# Varying a nanobody against a Nocardia GRAM domain-containing protein

The target is a GRAM domain-containing protein from Nocardia, and the sequence used here may be a single domain of it.

Target sequence: MGLWIGSPELDASEKVIWQQLANRTQGGRAVGGRLYLTGARLLFVPNHLDALTGGKRWEVSLGQVRAVGRQSPDGGLFSGGLRTRLLIETDTGTELFVIGQLDEVIEILETAVPL

Starting nanobody (VHH), 126 residues: QVQLVESGGGLVQAGGSLRLSCAASGRIFSFEIMGWYRQAPGKQRELVAAITVNGRTTYGDFVKGRFTISRGNAKNTVYLQMNSLSVEDTAVYYCAASTFYRWRRGTYDESDFQYWGQGTQVTVSS

A model of the two together, with the target as the first chain:
Amino acid sequence: MGLWIGSPELDASEKVIWQQLANRTQGGRAVGGRLYLTGARLLFVPNHLDALTGGKRWEVSLGQVRAVGRQSPDGGLFSGGLRTRLLIETDTGTELFVIGQLDEVIEILETAVPL
Amino acid sequence: QVQLVESGGGLVQAGGSLRLSCAASGRIFSFEIMGWYRQAPGKQRELVAAITVNGRTTYGDFVKGRFTISRGNAKNTVYLQMNSLSVEDTAVYYCAASTFYRWRRGTYDESDFQYWGQGTQVTVSS
């Protein structure tokens, strides 16, 4: 039950360029789900169990992304803070994700995001 | 408290070389990026070079291949090898570092760095 990930709910002409499992830092917890890159935006869709317990969808248009990078561990036991995380800086704040193959992910984002 | 300590500055004749070193002290896990800035009298502080934990480097335009940034075996040490120095390179050189790395087009600005050293003077005589 709890590991199913819902649809990214894309626009009719919108296609997924890349996607990967990730844990998004949301306050003091890590929310499991999938991070999607399209031609228009980044979006995070939580898995079903995390969504039922307050995990939220998140999205940003590519034009609102200001930087991508890395955040070294900060010691947060439940937030994902024991791992180096993907950092996405936007107009509205900073988002952090635990994600596999972090440096390859950054290369993909550096190519696709109009920074 | 984290402190960055520069060494290796001094007086050198034009055409000469210097190697700057910077080591961090205090309780830190690792830096995602370290770098060097410089400030000459009456000028704004400018990026000389930066290096990420993965070895990616960025240089200021004025460097023109003369300087090389590198990291030491310990994650929290950085070096700047400066060759073919000229009088225009006379400045105070500052070590800078951060526990996060943010990629964006162009050069890094000062807000990308959390920690700064006290600076070391480099003077190039003619």

Residues are numbered sequentially along each chain, not by an antibody scheme. The target site comprises strand residues R66 to Q71, L87 and E89, loop residues S72, P73, T84 and L115, and helical residues D103, I106, E107 and E110. The nanobody's CDR3 lies along the strand, with CDR1 near target S72 and CDR2 facing the helix.

All structures and binding outcomes here are computed predictions, with no measurements behind them. Each design is made from the best one so far, called the incumbent, and compared with it. Changes always refer to the binder.

## 1. T99N

T99N, in CDR3, leaves predicted binding about the same. With either threonine or asparagine here, the binder's backbone hydrogen-bonds to target Q71 and S72, which may explain why the side chain matters little. Binder R27 gains hydrogen bonds to target S72 and the backbone of P73, without evident benefit. The starting design remains the incumbent.

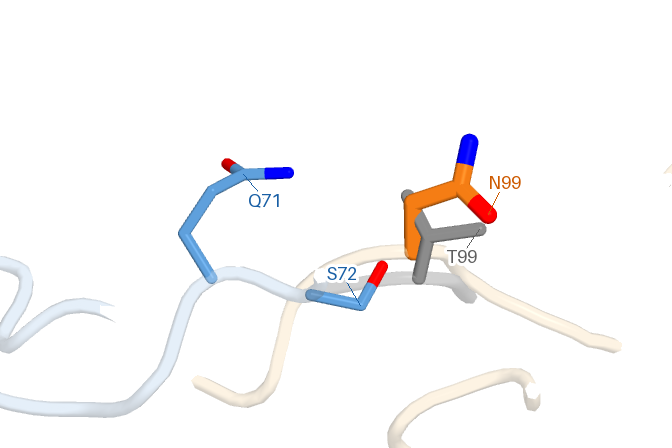
T99N beside target Q71 and S72, with the old side chain in gray, the new one in orange and target residues in blue. Throughout, dashed lines are the polar contacts of just the one model drawn; the text goes by what most predictions agree on, which may be fewer bonds.

## 2. E32D+N54F

E32D+N54F is predicted to weaken binding and is dropped. In the incumbent, E32 in CDR1 forms a salt bridge with target R70, and N54 in CDR2 hydrogen-bonds to target D103. Aspartate keeps the charge but has less reach, while phenylalanine's side chain cannot make that hydrogen bond. Either change could be responsible, and the variant cannot be placed reliably enough to inspect its contacts.

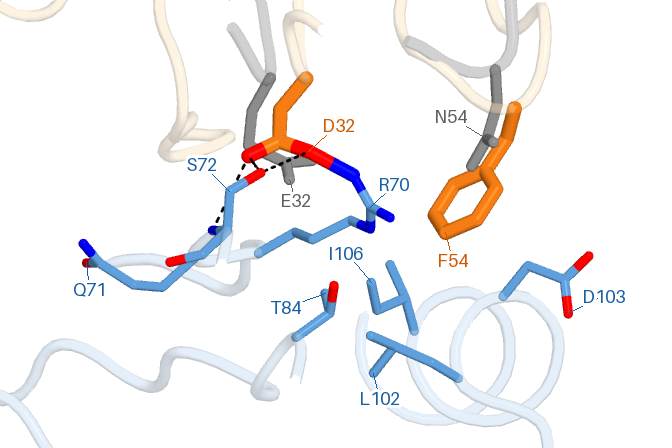
E32D+N54F, with target residues including R70, S72 and D103.

## 3. E32R+Y101F

E32R+Y101F scores far below the incumbent and is set aside. No dependable model of the complex emerges. Arginine at binder position 32 would face target R70 with a like charge, so repulsion is a plausible cause. Y101F removes only a hydroxyl from a CDR3 residue that rests against target G69 and R70. It looks milder, but this pair does not separate the effects.

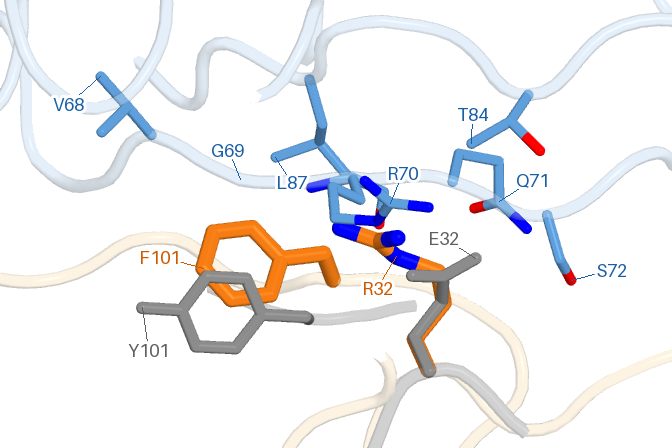
E32R+Y101F laid onto the earlier design's pose, near target G69, R70, Q71 and S72.

## 4. F100I+R105K

F100I+R105K is predicted to strengthen binding and becomes the incumbent. In CDR3, isoleucine lies against target Q71, as phenylalanine did. Lysine still touches target L115 but lacks arginine's hydrogen bond to that residue's backbone.

Elsewhere, binder E32 gains contact with target Q71, while binder T99 loses its backbone hydrogen bond to Q71 and binder R102 loses contact with target L87. These mixed shifts do not explain the gain, and neither change can be credited alone.

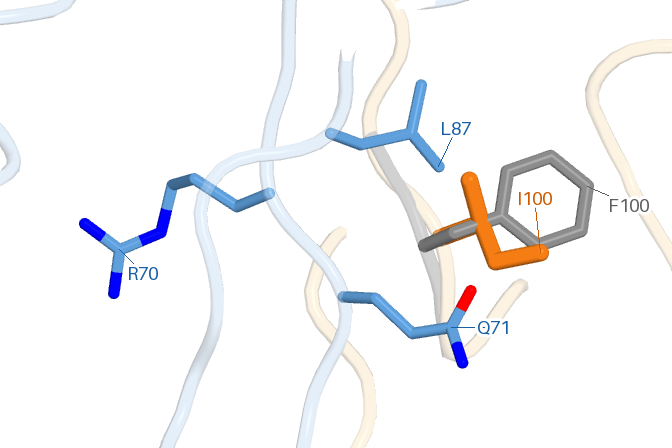
F100I, with target R70, Q71 and L87.

## 5. E32L

With E32L, predicted binding is far weaker, so glutamate stays. The incumbent's E32 sits against target R70, Q71 and S72, pairing with the charge of R70 and hydrogen-bonding to the backbone of S72. Leucine has similar bulk but can make neither polar interaction, and the variant's position on the target is uncertain. This single change suggests that the carboxylate matters.

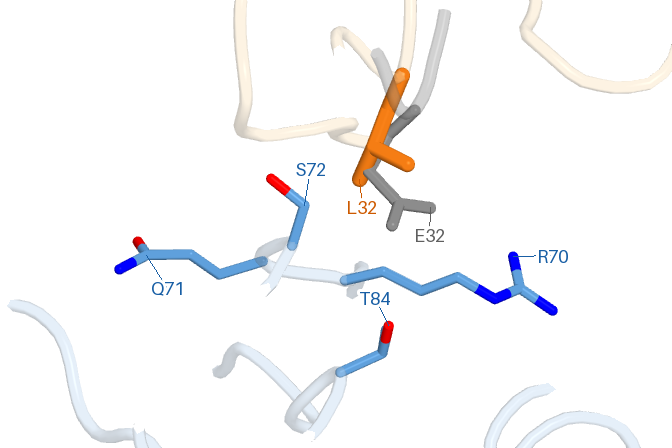
E32L, with target R70, Q71, S72 and T84.

## 6. R104E

R104E underperforms in silico and is not kept. R104, in CDR3, forms a salt bridge with target E89, whereas glutamate finds no lasting partner. The neighboring binder residue K105 also loses contact with target L115. The charge reversal probably turns attraction to E89 into repulsion, loosening this part of the loop.

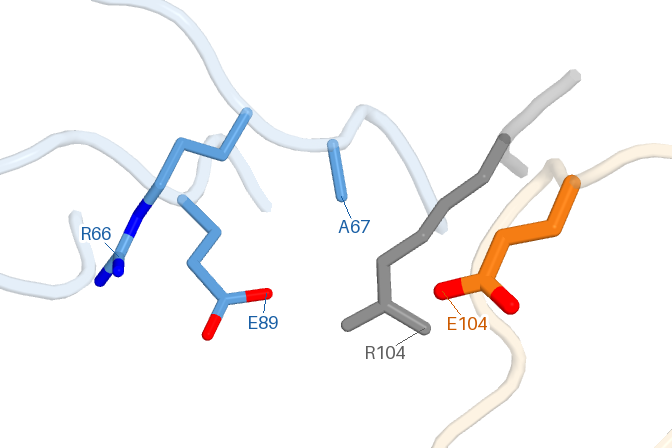
R104E, with target R66, A67 and E89.

## 7. R56K

R56K scores about level with the incumbent, which keeps its arginine. In CDR2, R56 forms a salt bridge with E110 on the target helix. Lysine retains the positive charge but makes no consistent contact with the target. The bridge therefore seems to add little, perhaps because water competes well for these charged groups.

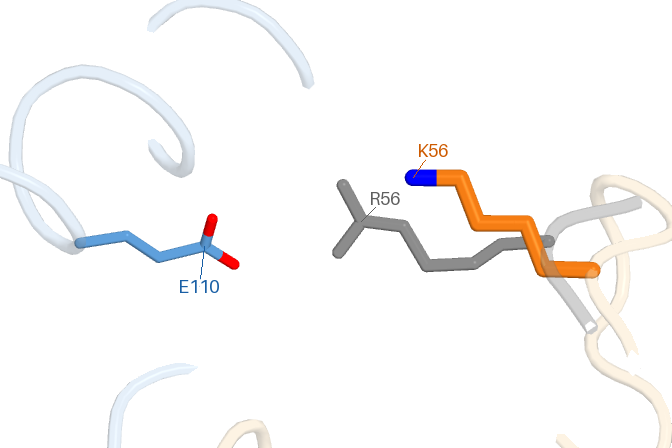
R56K, with target E110.

## 8. F29L

F29L makes little difference to predicted binding and is not carried forward. The CDR1 phenylalanine rests on target P73, D74 and G75, while the smaller leucine has no stable contact. Binder E32 also trades its contact with target Q71 for a hydrogen bond to S72. The ring's contacts appear dispensable.

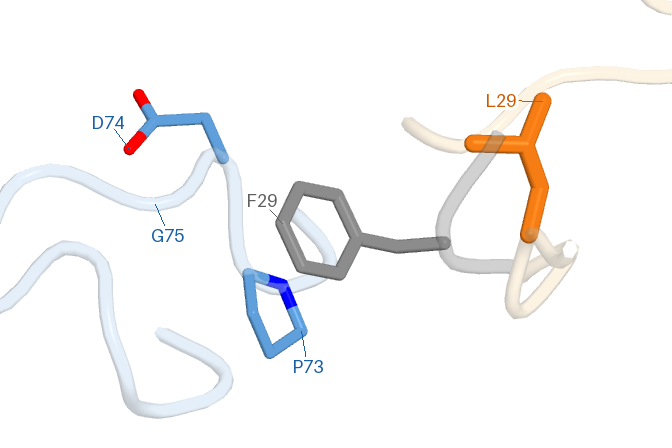
F29L, with target P73, D74 and G75.

## 9. F29M

F29M is about as good a predicted binder as the incumbent, so F29 stays. Methionine is longer and more flexible than leucine, yet it too fails to settle against the target. Binder E32 makes the same trade as before, and binder T99 loses a backbone hydrogen bond to target S72. Both replacements suggest that position 29 is peripheral.

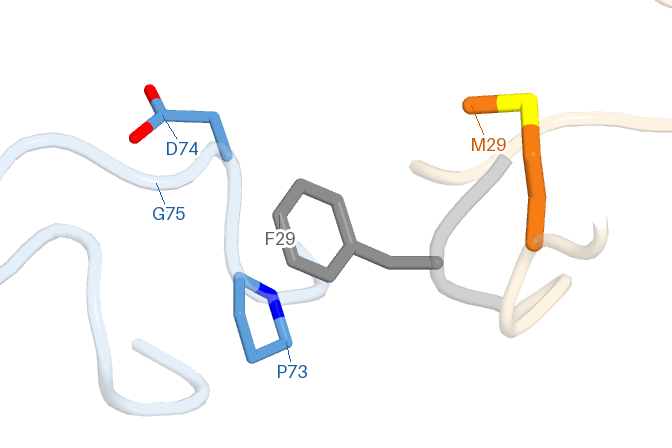
F29M, with target P73, D74 and G75.

## 10. I100D

I100D is a poorer predicted binder and is dropped. Isoleucine provides a nonpolar surface against target Q71, as phenylalanine did before it. Aspartate is short, charged and costly to remove from water, so it probably suits that role less well. The variant's modelled placement is too doubtful to confirm this.

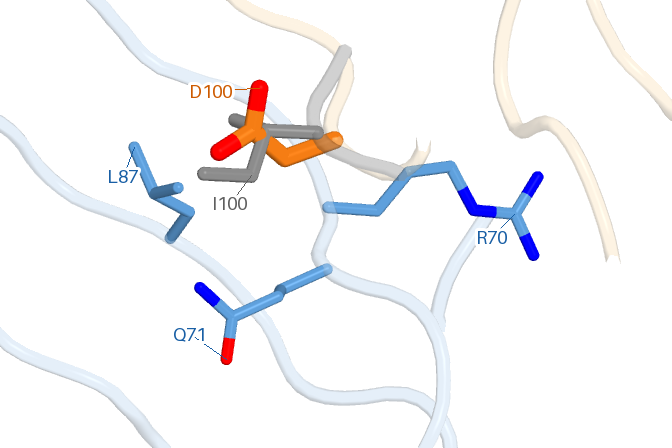
I100D, with target R70, Q71 and L87.

## 11. Y101P

Y101P is predicted to weaken binding greatly, and the incumbent stands. Binder Y101 lies against target R70, and their backbones hydrogen-bond as neighboring strands do. Proline has no backbone NH and restricts the chain's shape, so it likely disrupts this pairing. No trustworthy structure of the variant complex is available to check.

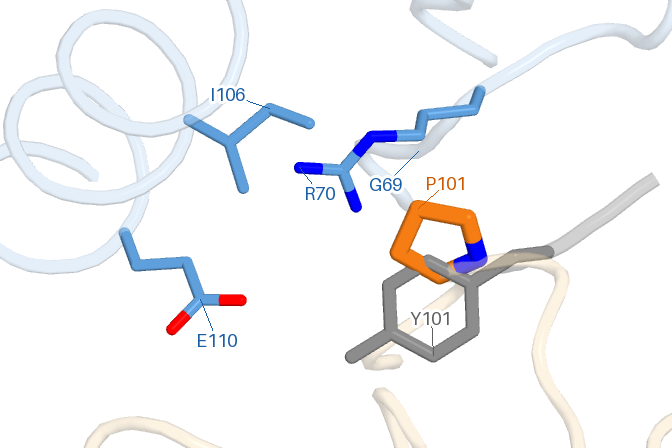
Y101P, with target G69, R70, I106 and E110.

## 12. E32D+Y101Q

Predicted binding is far weaker with E32D+Y101Q, and neither change is kept. How this variant meets the target is unresolved. Both original residues touch target R70, so shortening the acid while replacing the ring with a flexible, polar chain may disturb that shared contact. E32D has now appeared in two poorer designs, but never alone, so its own cost is unknown.

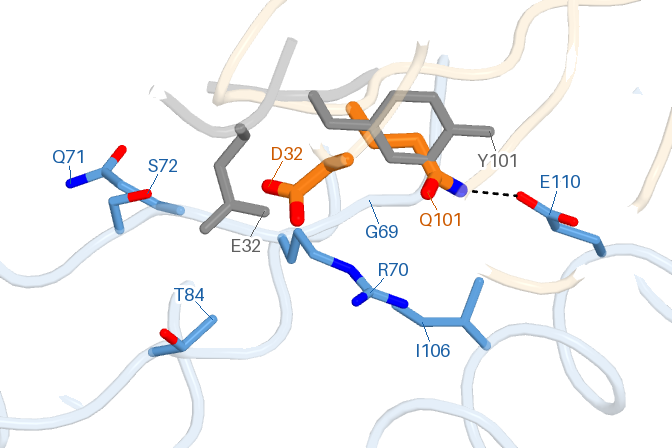
E32D+Y101Q, with target residues including G69, R70, Q71 and S72.

## 13. Y101V

Y101V outperforms the incumbent in silico and is carried forward with F100I+R105K. Valine keeps both the backbone hydrogen bond and the packing with target R70. Binder W103 gains contact with target G69, R70 and I106, while binder F29 loses target P73 and D74, and binder E32 loses target Q71.

An aromatic ring is evidently unnecessary here. Valine is beta-branched and favors an extended backbone, which may support the strand pairing, and its smaller size may let W103 settle closer.

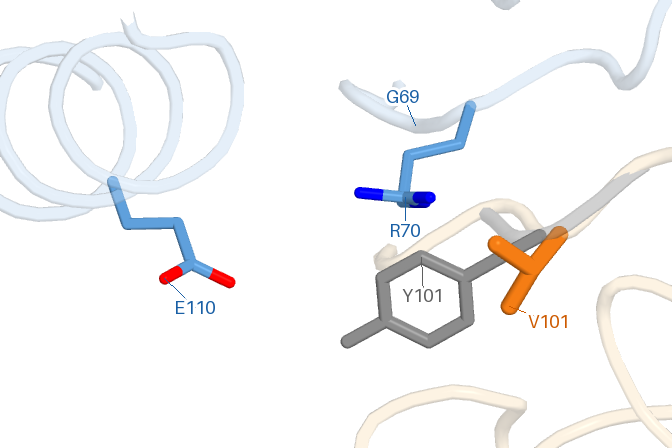
Y101V, with target G69, R70 and E110.

## 14. R102S

R102S is a far poorer predicted binder, so arginine stays. This CDR3 residue forms a salt bridge with target E89. Short, neutral serine only grazes target A67, V68, G69, L87 and E89. Position 102 seems to need reach and positive charge, and nearby binder R104 does not make up for their loss.

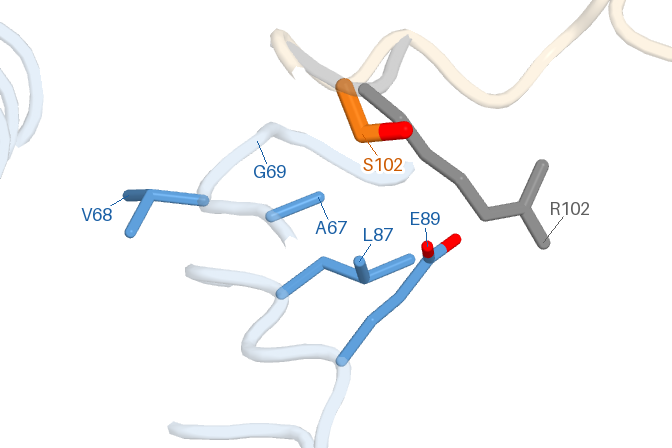
R102S, with target A67, V68, G69, L87 and E89.

## 15. V53S

With V53S, predicted binding is stronger, and this design becomes the incumbent. Valine in CDR2 hardly reaches target R70, whereas serine hydrogen-bonds to it. Binder N54 also gains contact with R70, and binder E32 regains target Q71. A small hydroxyl-bearing residue is probably a better neighbor for the charged arginine than a hydrocarbon branch.

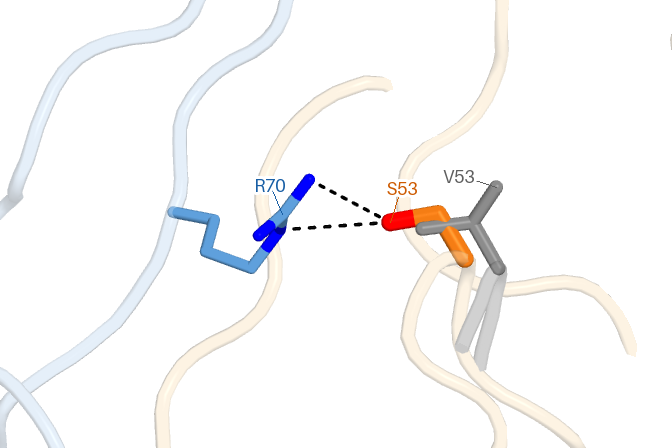
V53S, with target R70.

## The resulting design

The best design overall carries V53S+F100I+Y101V+R105K. It is a far better predicted binder than the start, and its interface is modelled with confidence.

Final sequence: QVQLVESGGGLVQAGGSLRLSCAASGRIFSFEIMGWYRQAPGKQRELVAAITSNGRTTYGDFVKGRFTISRGNAKNTVYLQMNSLSVEDTAVYYCAASTIVRWRKGTYDESDFQYWGQGTQVTVSS

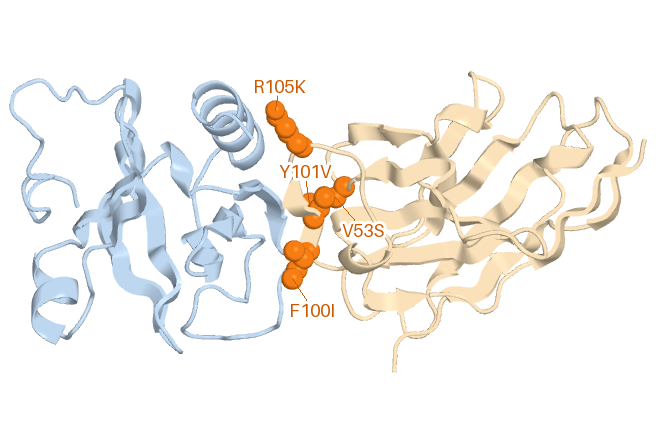
The whole final complex, with the target in pale blue, the binder in pale orange and side chains that differ from the start as orange spheres.

## What this target wants from a binder

The predictions favor a CDR3 that pairs backbone to backbone with the target, joining binder T99, V101 and W103 to target S72, R70 and V68, respectively. Compact valine is preferred at 101, with the binder's W103 against target G69, R70 and I106. A nonpolar side chain suits binder position 100, beside target Q71, although I100 and K105 are supported only as a pair.

They also favor matching the target's charges. Target R70 is best served by glutamate at binder position 32 and a small hydrogen-bonding residue at 53, and target E89 by arginines at binder positions 102 and 104. Binder positions 29, 56 and 99 tolerate the replacements tried.

In the binder, the predictions argue against removing the acid at 32, placing aspartate at 100 or proline at 101, and giving up the positive charges at 102 and 104.